# Mutating a nanobody against an actinomycete nucleotidyltransferase

The target, a nucleotidyltransferase family protein from Actinomycetes: MPTGVVLAAGRGTRMGGPKAELVVDGERLMDRAVRLLAAAGCEPVCVIGRPEFSYPEVLVWWPDDLEAGLRTTLETALTLAVPAVTTTDDDPVAVMLVDQPGLTADGTRSVVAAWRPGRIAIGVIGGQRVHPVVMAARLWREAIAMAGPDEGARRFLATHPELVDEVEVPGDPADLDTPEDVARWSADRAQPPGPTQQV

The starting nanobody, numbered sequentially: EVQLVESGGGLVQAGGFLRLSCELRGSTLSRYLIAWFRQAPGKEREFVAGMLSKTYYSEFVKGRFTISRDNAKSTVYLQMSSLKPEDTAIYFCARVLTFNPGTGLAKHAYWGRGTQVTVSS

Predicted complex (target, then binder):
């Protein structure tokens, strides 16, 4: 069973506060990410978050340096949280951010189920890569080693295209970074859904 | 509805041993960080030992204390040996929700009421 990781420590400066606690469609973005990974069969699910966060069913780990960026958050996951719950570096780890509210449980499950040893599974919606990203803990550590401060696996995936299995999934790939993004998301949901929107 | 009930505290002479128990009600043991903390008078609550898939110990208790579990009884144990007067504290069991593994600090947790351990010289 893959370990699930939710990266939720971001400050959300342009949003005016942590995105993880933002309520969209009646659910905190962090809670949604946990639910999607759990429904996909990830066990356990770990949250790398901020000290003020809590979730009754999931341990929240927080890094010492909350301002250091995405690489530090991912590094905390892979050096502290994941080793606490796994027995081998070949075990798959599914990583999800909190800022894509249009991901679905069926899509997330499809990506996790597509993972094969030595390979990388990633979701796509209309040609756009989305979370989760699934690969062995060993590969995650290689990805961190080449990442810039605000990066996760992006450079690693670009250097290893032969390992990447893209999985077409339903949903809306939109990211929420600003209050305007949230307003647009809410307005789109108030109208009849299109092919890329979820009910 | 999550409740943690500690037992097994008491008075013991230095060099002695005790076994603390923590029964979890309304929760399973698996997938959760179950940990023991302690608080001496006038001091902050400090991490003692924790269990997830692996066990973790503070430097002050390594080699002397052992954490274990019985999933069928939903119970976590702290076996304390070679007890010292400085181990005197109220010992709390917790199901930890928010944890810093570098410092051992728990920000959010379900806490038990605690059990007193007193080690006389």

All structures and outcomes here are model predictions, untested by experiment.

## R31→Y and Y32→F

What do these two CDR1 mutations do?

Prediction: a large gain. The starting nanobody has no reliable docked position, but this mutant does. Its Y31 rests against target E43 and P44, and F32 against target E57. Aromatic rings plausibly suit the proline and the glutamates' carbon stems, though neither mutation is isolated. This becomes the reference.

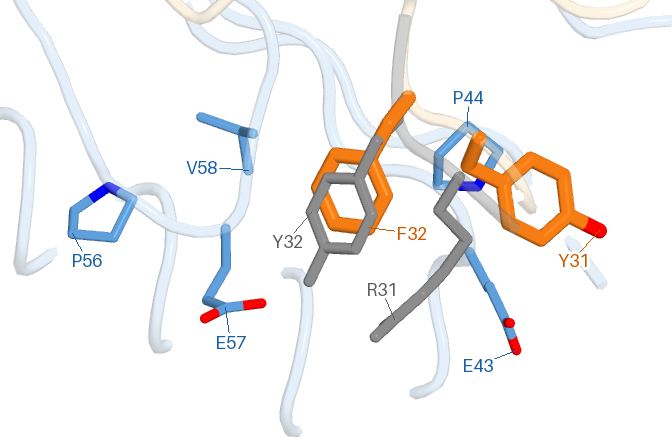
R31→Y and Y32→F near target E43, P44 and E57, with old side chains gray, new ones orange and target residues blue. Here and below, any dashes link polar atoms that lie close in one sampled model; a bond that most other predictions lack is treated as absent in the text.

## L52→W, S53→Q and P101→V

How do larger side chains fare in CDR2 and CDR3?

Prediction: far inferior by the score, with no dependable pose. In the reference, L52 and P101 both lean on target W61, while S53 hydrogen-bonds to target A84. Tryptophan may crowd this patch, and valine gives up proline's rigidity.

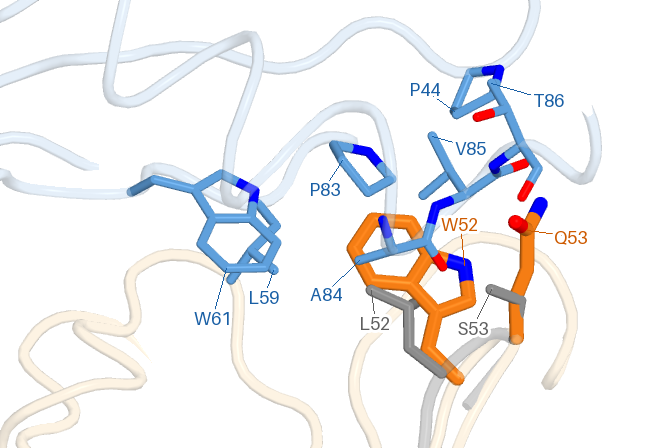
L52→W and S53→Q near target W61 and A84, overlaid on the reference pose.

## F99→L and N100→P

What about leucine and proline in CDR3?

Prediction: a steep loss, leaving the docking uncertain. F99 pairs its backbone with target strand residues V60 and W62, and N100 hydrogen-bonds to target D64. Proline cannot replace that polar side chain and might distort the neighboring pairing.

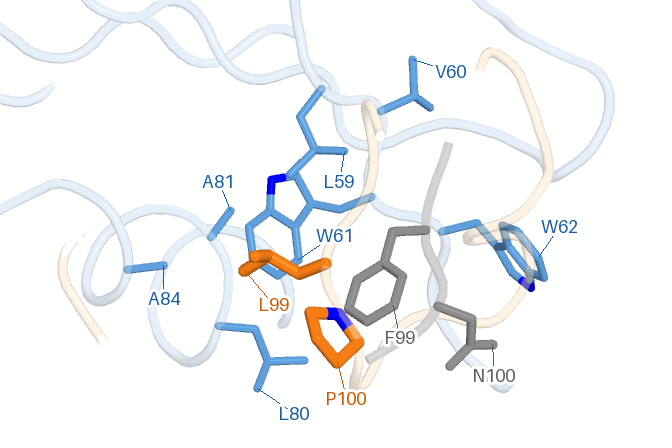
F99→L and N100→P near target V60, W61 and W62, overlaid on the reference pose.

## R95→T and Y110→K

What happens when both ends of CDR3 change?

Prediction: binding is expected to diminish sharply, and no convincing complex forms. R95 hydrogen-bonds to the backbone of target P56, a reach probably beyond threonine. Y110 only grazes that proline, so its contacts explain little.

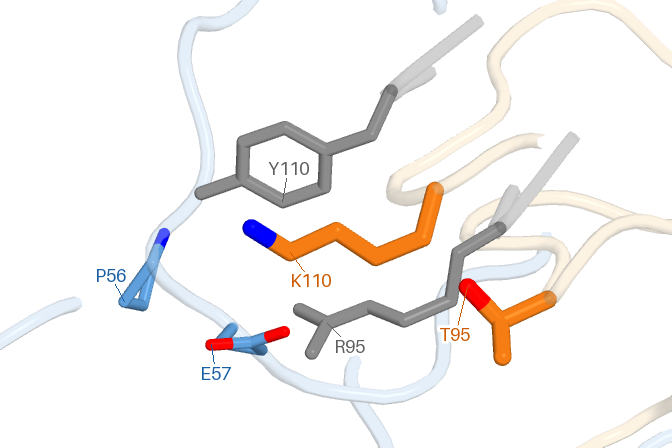
R95→T and Y110→K near target P56 and E57.

## L52→K and H108→T

How do lysine and threonine compare here?

Prediction: a major loss, without a trustworthy pose. Lysine puts a charge where L52 meets nonpolar target W61 and A84. Threonine may be too short to reproduce H108's hydrogen bonds to the backbone of target P51 and E52.

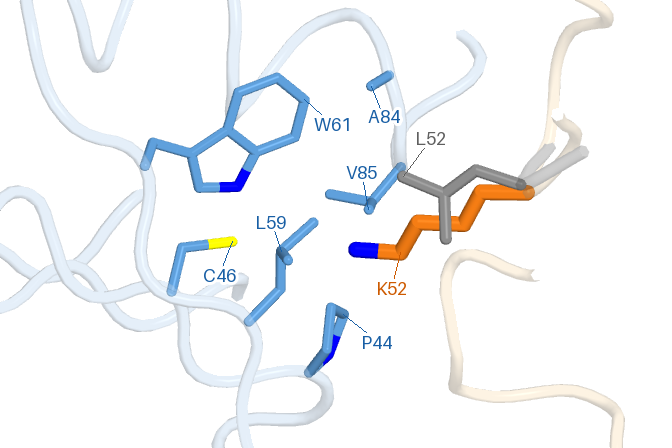
L52→K near target L59, W61 and A84, overlaid on the reference pose.

## K54→E, L105→H and K107→P

What follows from replacing two lysines and a leucine?

Prediction: the trio is predicted to impair binding severely, and the placement becomes unreliable. L105 and K107 both lie against target W62, while K54 just brushes target P83 and A84. Proline could bend CDR3, and the added negative charge may suit this acidic target poorly.

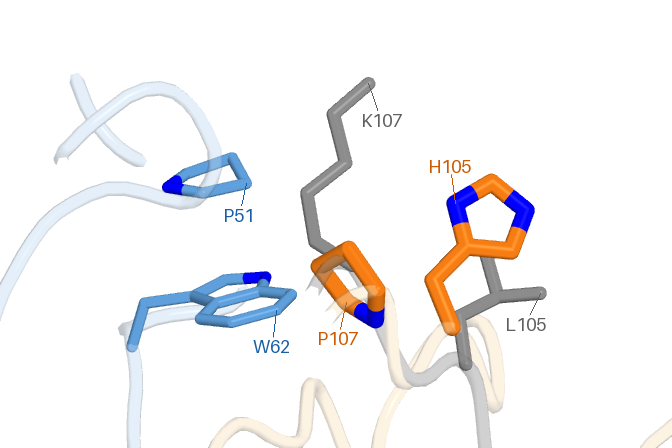
K107→P and L105→H near target P51 and W62.

## Y31→H and T98→W

What do histidine and tryptophan bring?

Prediction: a large loss, with no settled pose. T98 nestles among target P51, V60 and W62 and hydrogen-bonds to the backbone of target F53, a niche that looks too tight for tryptophan. Histidine also offers target E43 and P44 a smaller ring than Y31 does.

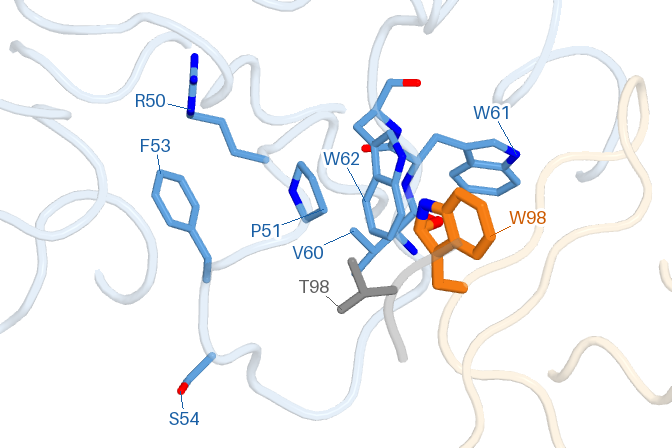
T98→W near target P51, F53, V60 and W62.

## S53→R and F99→W

How does enlarging these two side chains play out?

Prediction: the pair is predicted to boost binding greatly. R53 keeps the backbone-to-backbone bond with target A84, extends along target V85, T86 and T87, and hydrogen-bonds to the T86 backbone. W99 preserves the pairing with target V60 and W62 while adding contact with W61. Both seem to cover more surface without disturbing the backbone bonds. This mutant is the new reference.

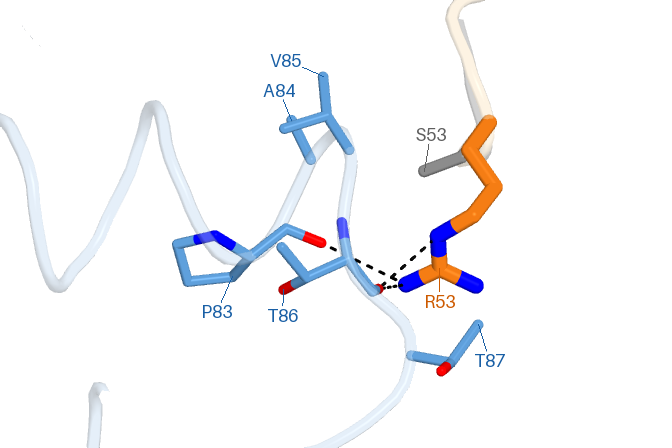
S53→R near target A84, V85, T86 and T87.

## W99→F and N100→S

What if phenylalanine returns, with serine beside it?

Prediction: much inferior by the score, with the docking in doubt. The reference has W99 against target W61, and N100 touching target W62 and bonding to D64. Since F99 docked in earlier designs, suspicion falls on the shorter serine, though it is not tried alone.

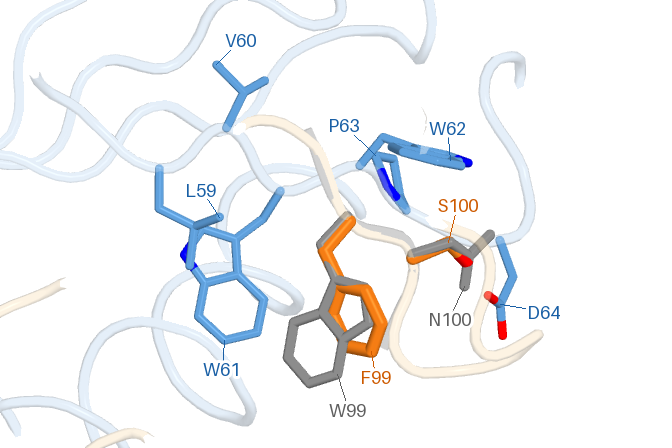
W99→F and N100→S near target W61, W62 and D64.

## L52→M, V96→W and L97→I

Does the choice of hydrophobic side chain matter?

Prediction: a heavy loss, and no credible pose. L52 contacts target W61 and A84, and V96 touches target L59. L97 lies on target S54 and P56 while its backbone pairs with V60. Tryptophan's bulk or isoleucine's branching could upset that alignment.

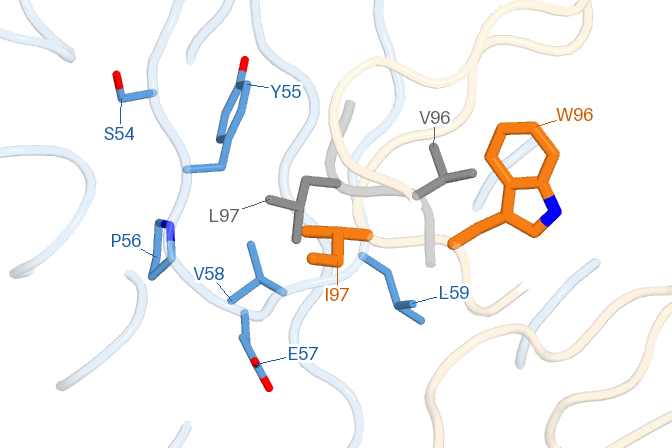
L97→I and V96→W near target S54, P56 and L59.

## V96→T and N100→L

What comes of making one position polar and another nonpolar?

Prediction: binding is expected to diminish markedly, with no reliable placement. Threonine brings a hydroxyl to V96's greasy contact with target L59. Leucine is about the size of N100 but cannot make its side-chain hydrogen bond to target D64.

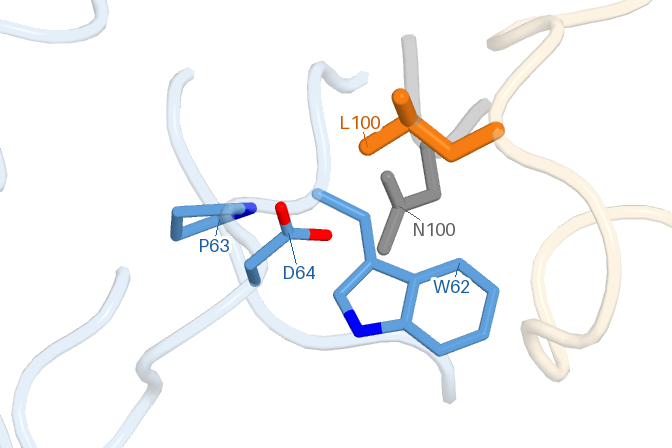
N100→L near target W62, P63 and D64, overlaid on the reference pose.

## Y31→V and H108→L

Can aliphatic side chains stand in for rings?

Prediction: a large loss, leaving the pose unresolved. Valine has less surface than Y31 to lay over target E43 and P44. Leucine lacks the ring nitrogens that H108 can offer the backbone of target P51 and E52.

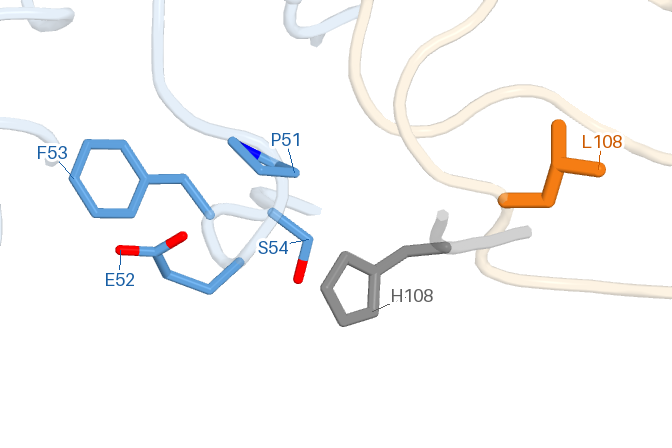
H108→L near target P51, E52 and S54, overlaid on the reference pose.

## R53→F and T98→I

How do two nonpolar replacements fare?

Prediction: they are predicted to impair binding strongly, and the docking turns uncertain. R53 hydrogen-bonds to the backbone of target T86, and T98 to that of target F53. Neither new side chain can do so, which may outweigh any extra hydrophobic contact.

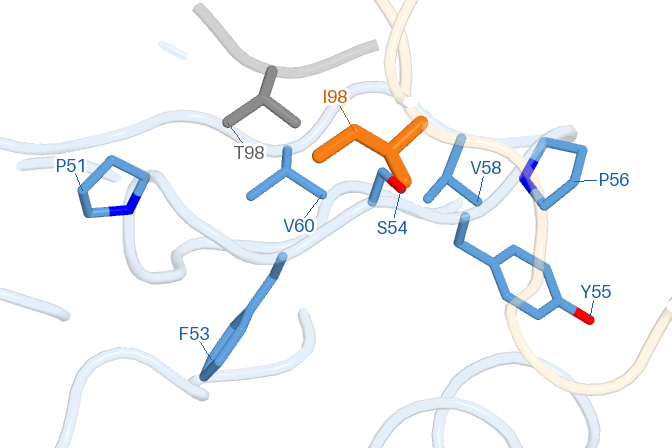
T98→I near target P51, F53 and V60, overlaid on the reference pose.

## L52→I, Y56→F and L105→Q

What do an isomer swap, a removed hydroxyl and a new amide do together?

Prediction: this mutant is superior by the score. I52 keeps contact with target W61 but leaves A84, where F56 now rests in place of Y56's glancing touch. Q105 lies on target W62, as leucine did. Nearby, the binder's K54 gains a backbone bond with target A84, while R53 stops packing against target T86. CDR2 may sit more snugly, though no single mutation can take the credit. All three enter the reference.

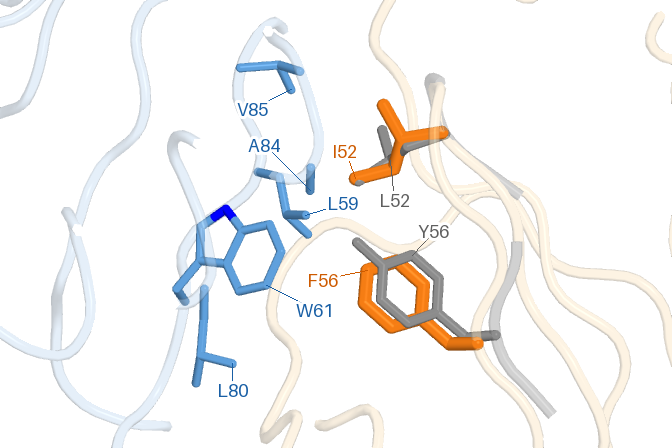
L52→I and Y56→F near target W61, L80 and A84.

## L97→S and T98→V

What if a hydroxyl moves one position along CDR3?

Prediction: a large loss, although the mutant still docks. S97 retains the backbone pairing with target V60 but gives up leucine's contact with target S54 and P56. V98 still touches target P51 and V60 but loses the hydrogen bond to F53. The binder's H108 also lets go of target E52. Backbone pairing apparently needs support from these side chains.

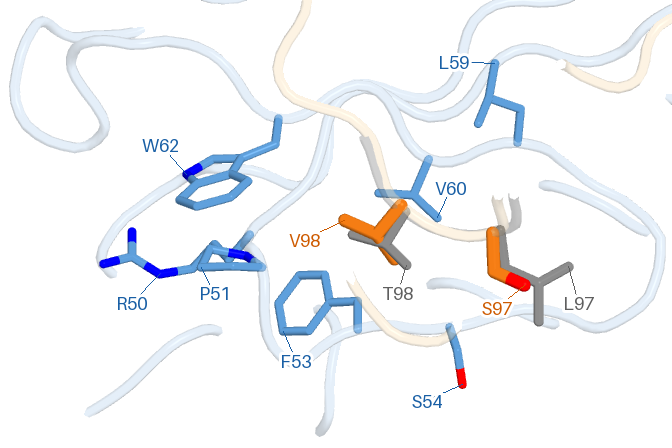
T98→V and L97→S near target P51, F53, S54 and V60.

## R95→Y and T103→P

How do tyrosine and proline perform in CDR3?

Prediction: far inferior by the score, with no dependable pose. Tyrosine may not reproduce R95's hydrogen bond to the backbone of target P56. T103 only skims target D64, but proline there could reshape the loop.

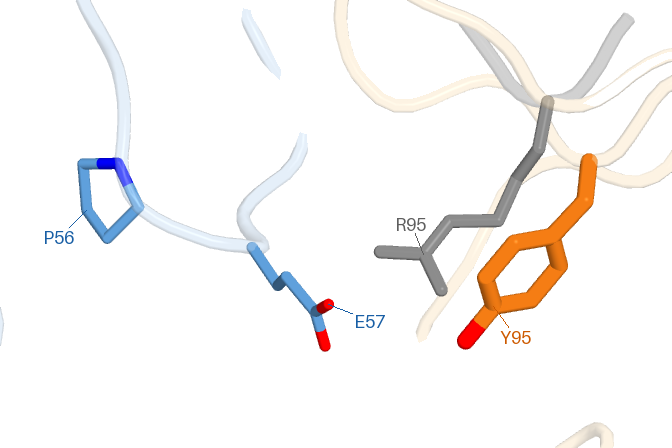
R95→Y near target P56 and E57.

## The resulting nanobody

The best design carries R31→Y, Y32→F, L52→I, S53→R, Y56→F, F99→W and L105→Q. It has a confidently modelled interface and is far superior to the start by the score.

Its sequence: EVQLVESGGGLVQAGGFLRLSCELRGSTLSYFLIAWFRQAPGKEREFVAGMIRKTFYSEFVKGRFTISRDNAKSTVYLQMSSLKPEDTAIYFCARVLTWNPGTGQAKHAYWGRGTQVTVSS

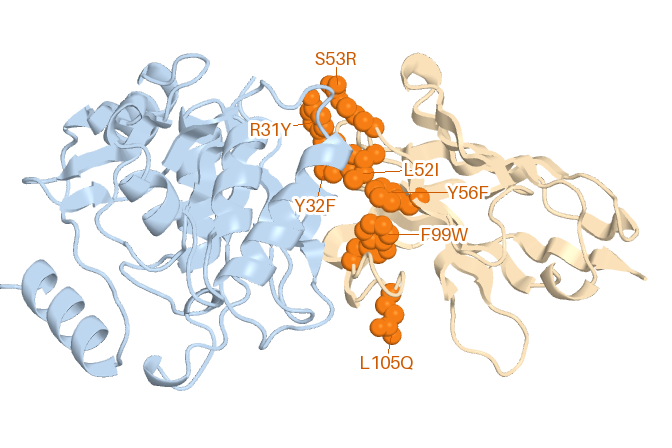
The whole final complex, with the target pale blue, the nanobody pale orange and side chains that differ from the start as orange spheres.

## What this target wants

The predictions favor a CDR3 that pairs with the target's strand, through the backbones of binder L97 and W99 against target V60 and W62. Around that core, they favor leucine at 97, a small hydroxyl-bearing threonine at 98 and a large aromatic at 99. Binder R95, N100 and H108 supply hydrogen bonds to target P56, D64 and P51/E52, respectively.

Target W61 is covered by nonpolar binder residues I52, W99 and P101, and target W62 by N100, Q105 and K107. In CDR2, the models favor R53 and K54 bonding to the backbone of target A84, with F56 resting alongside. In CDR1, they favor aromatics at 31 and 32, facing target P44 and E57.

The predictions argue against replacing the hydrogen-bonding side chains at binder positions 95, 98, 100 and 108, adding prolines to CDR3, or putting bulk or charge at 52. Because every mutant combines mutations, these preferences for individual positions remain inferences.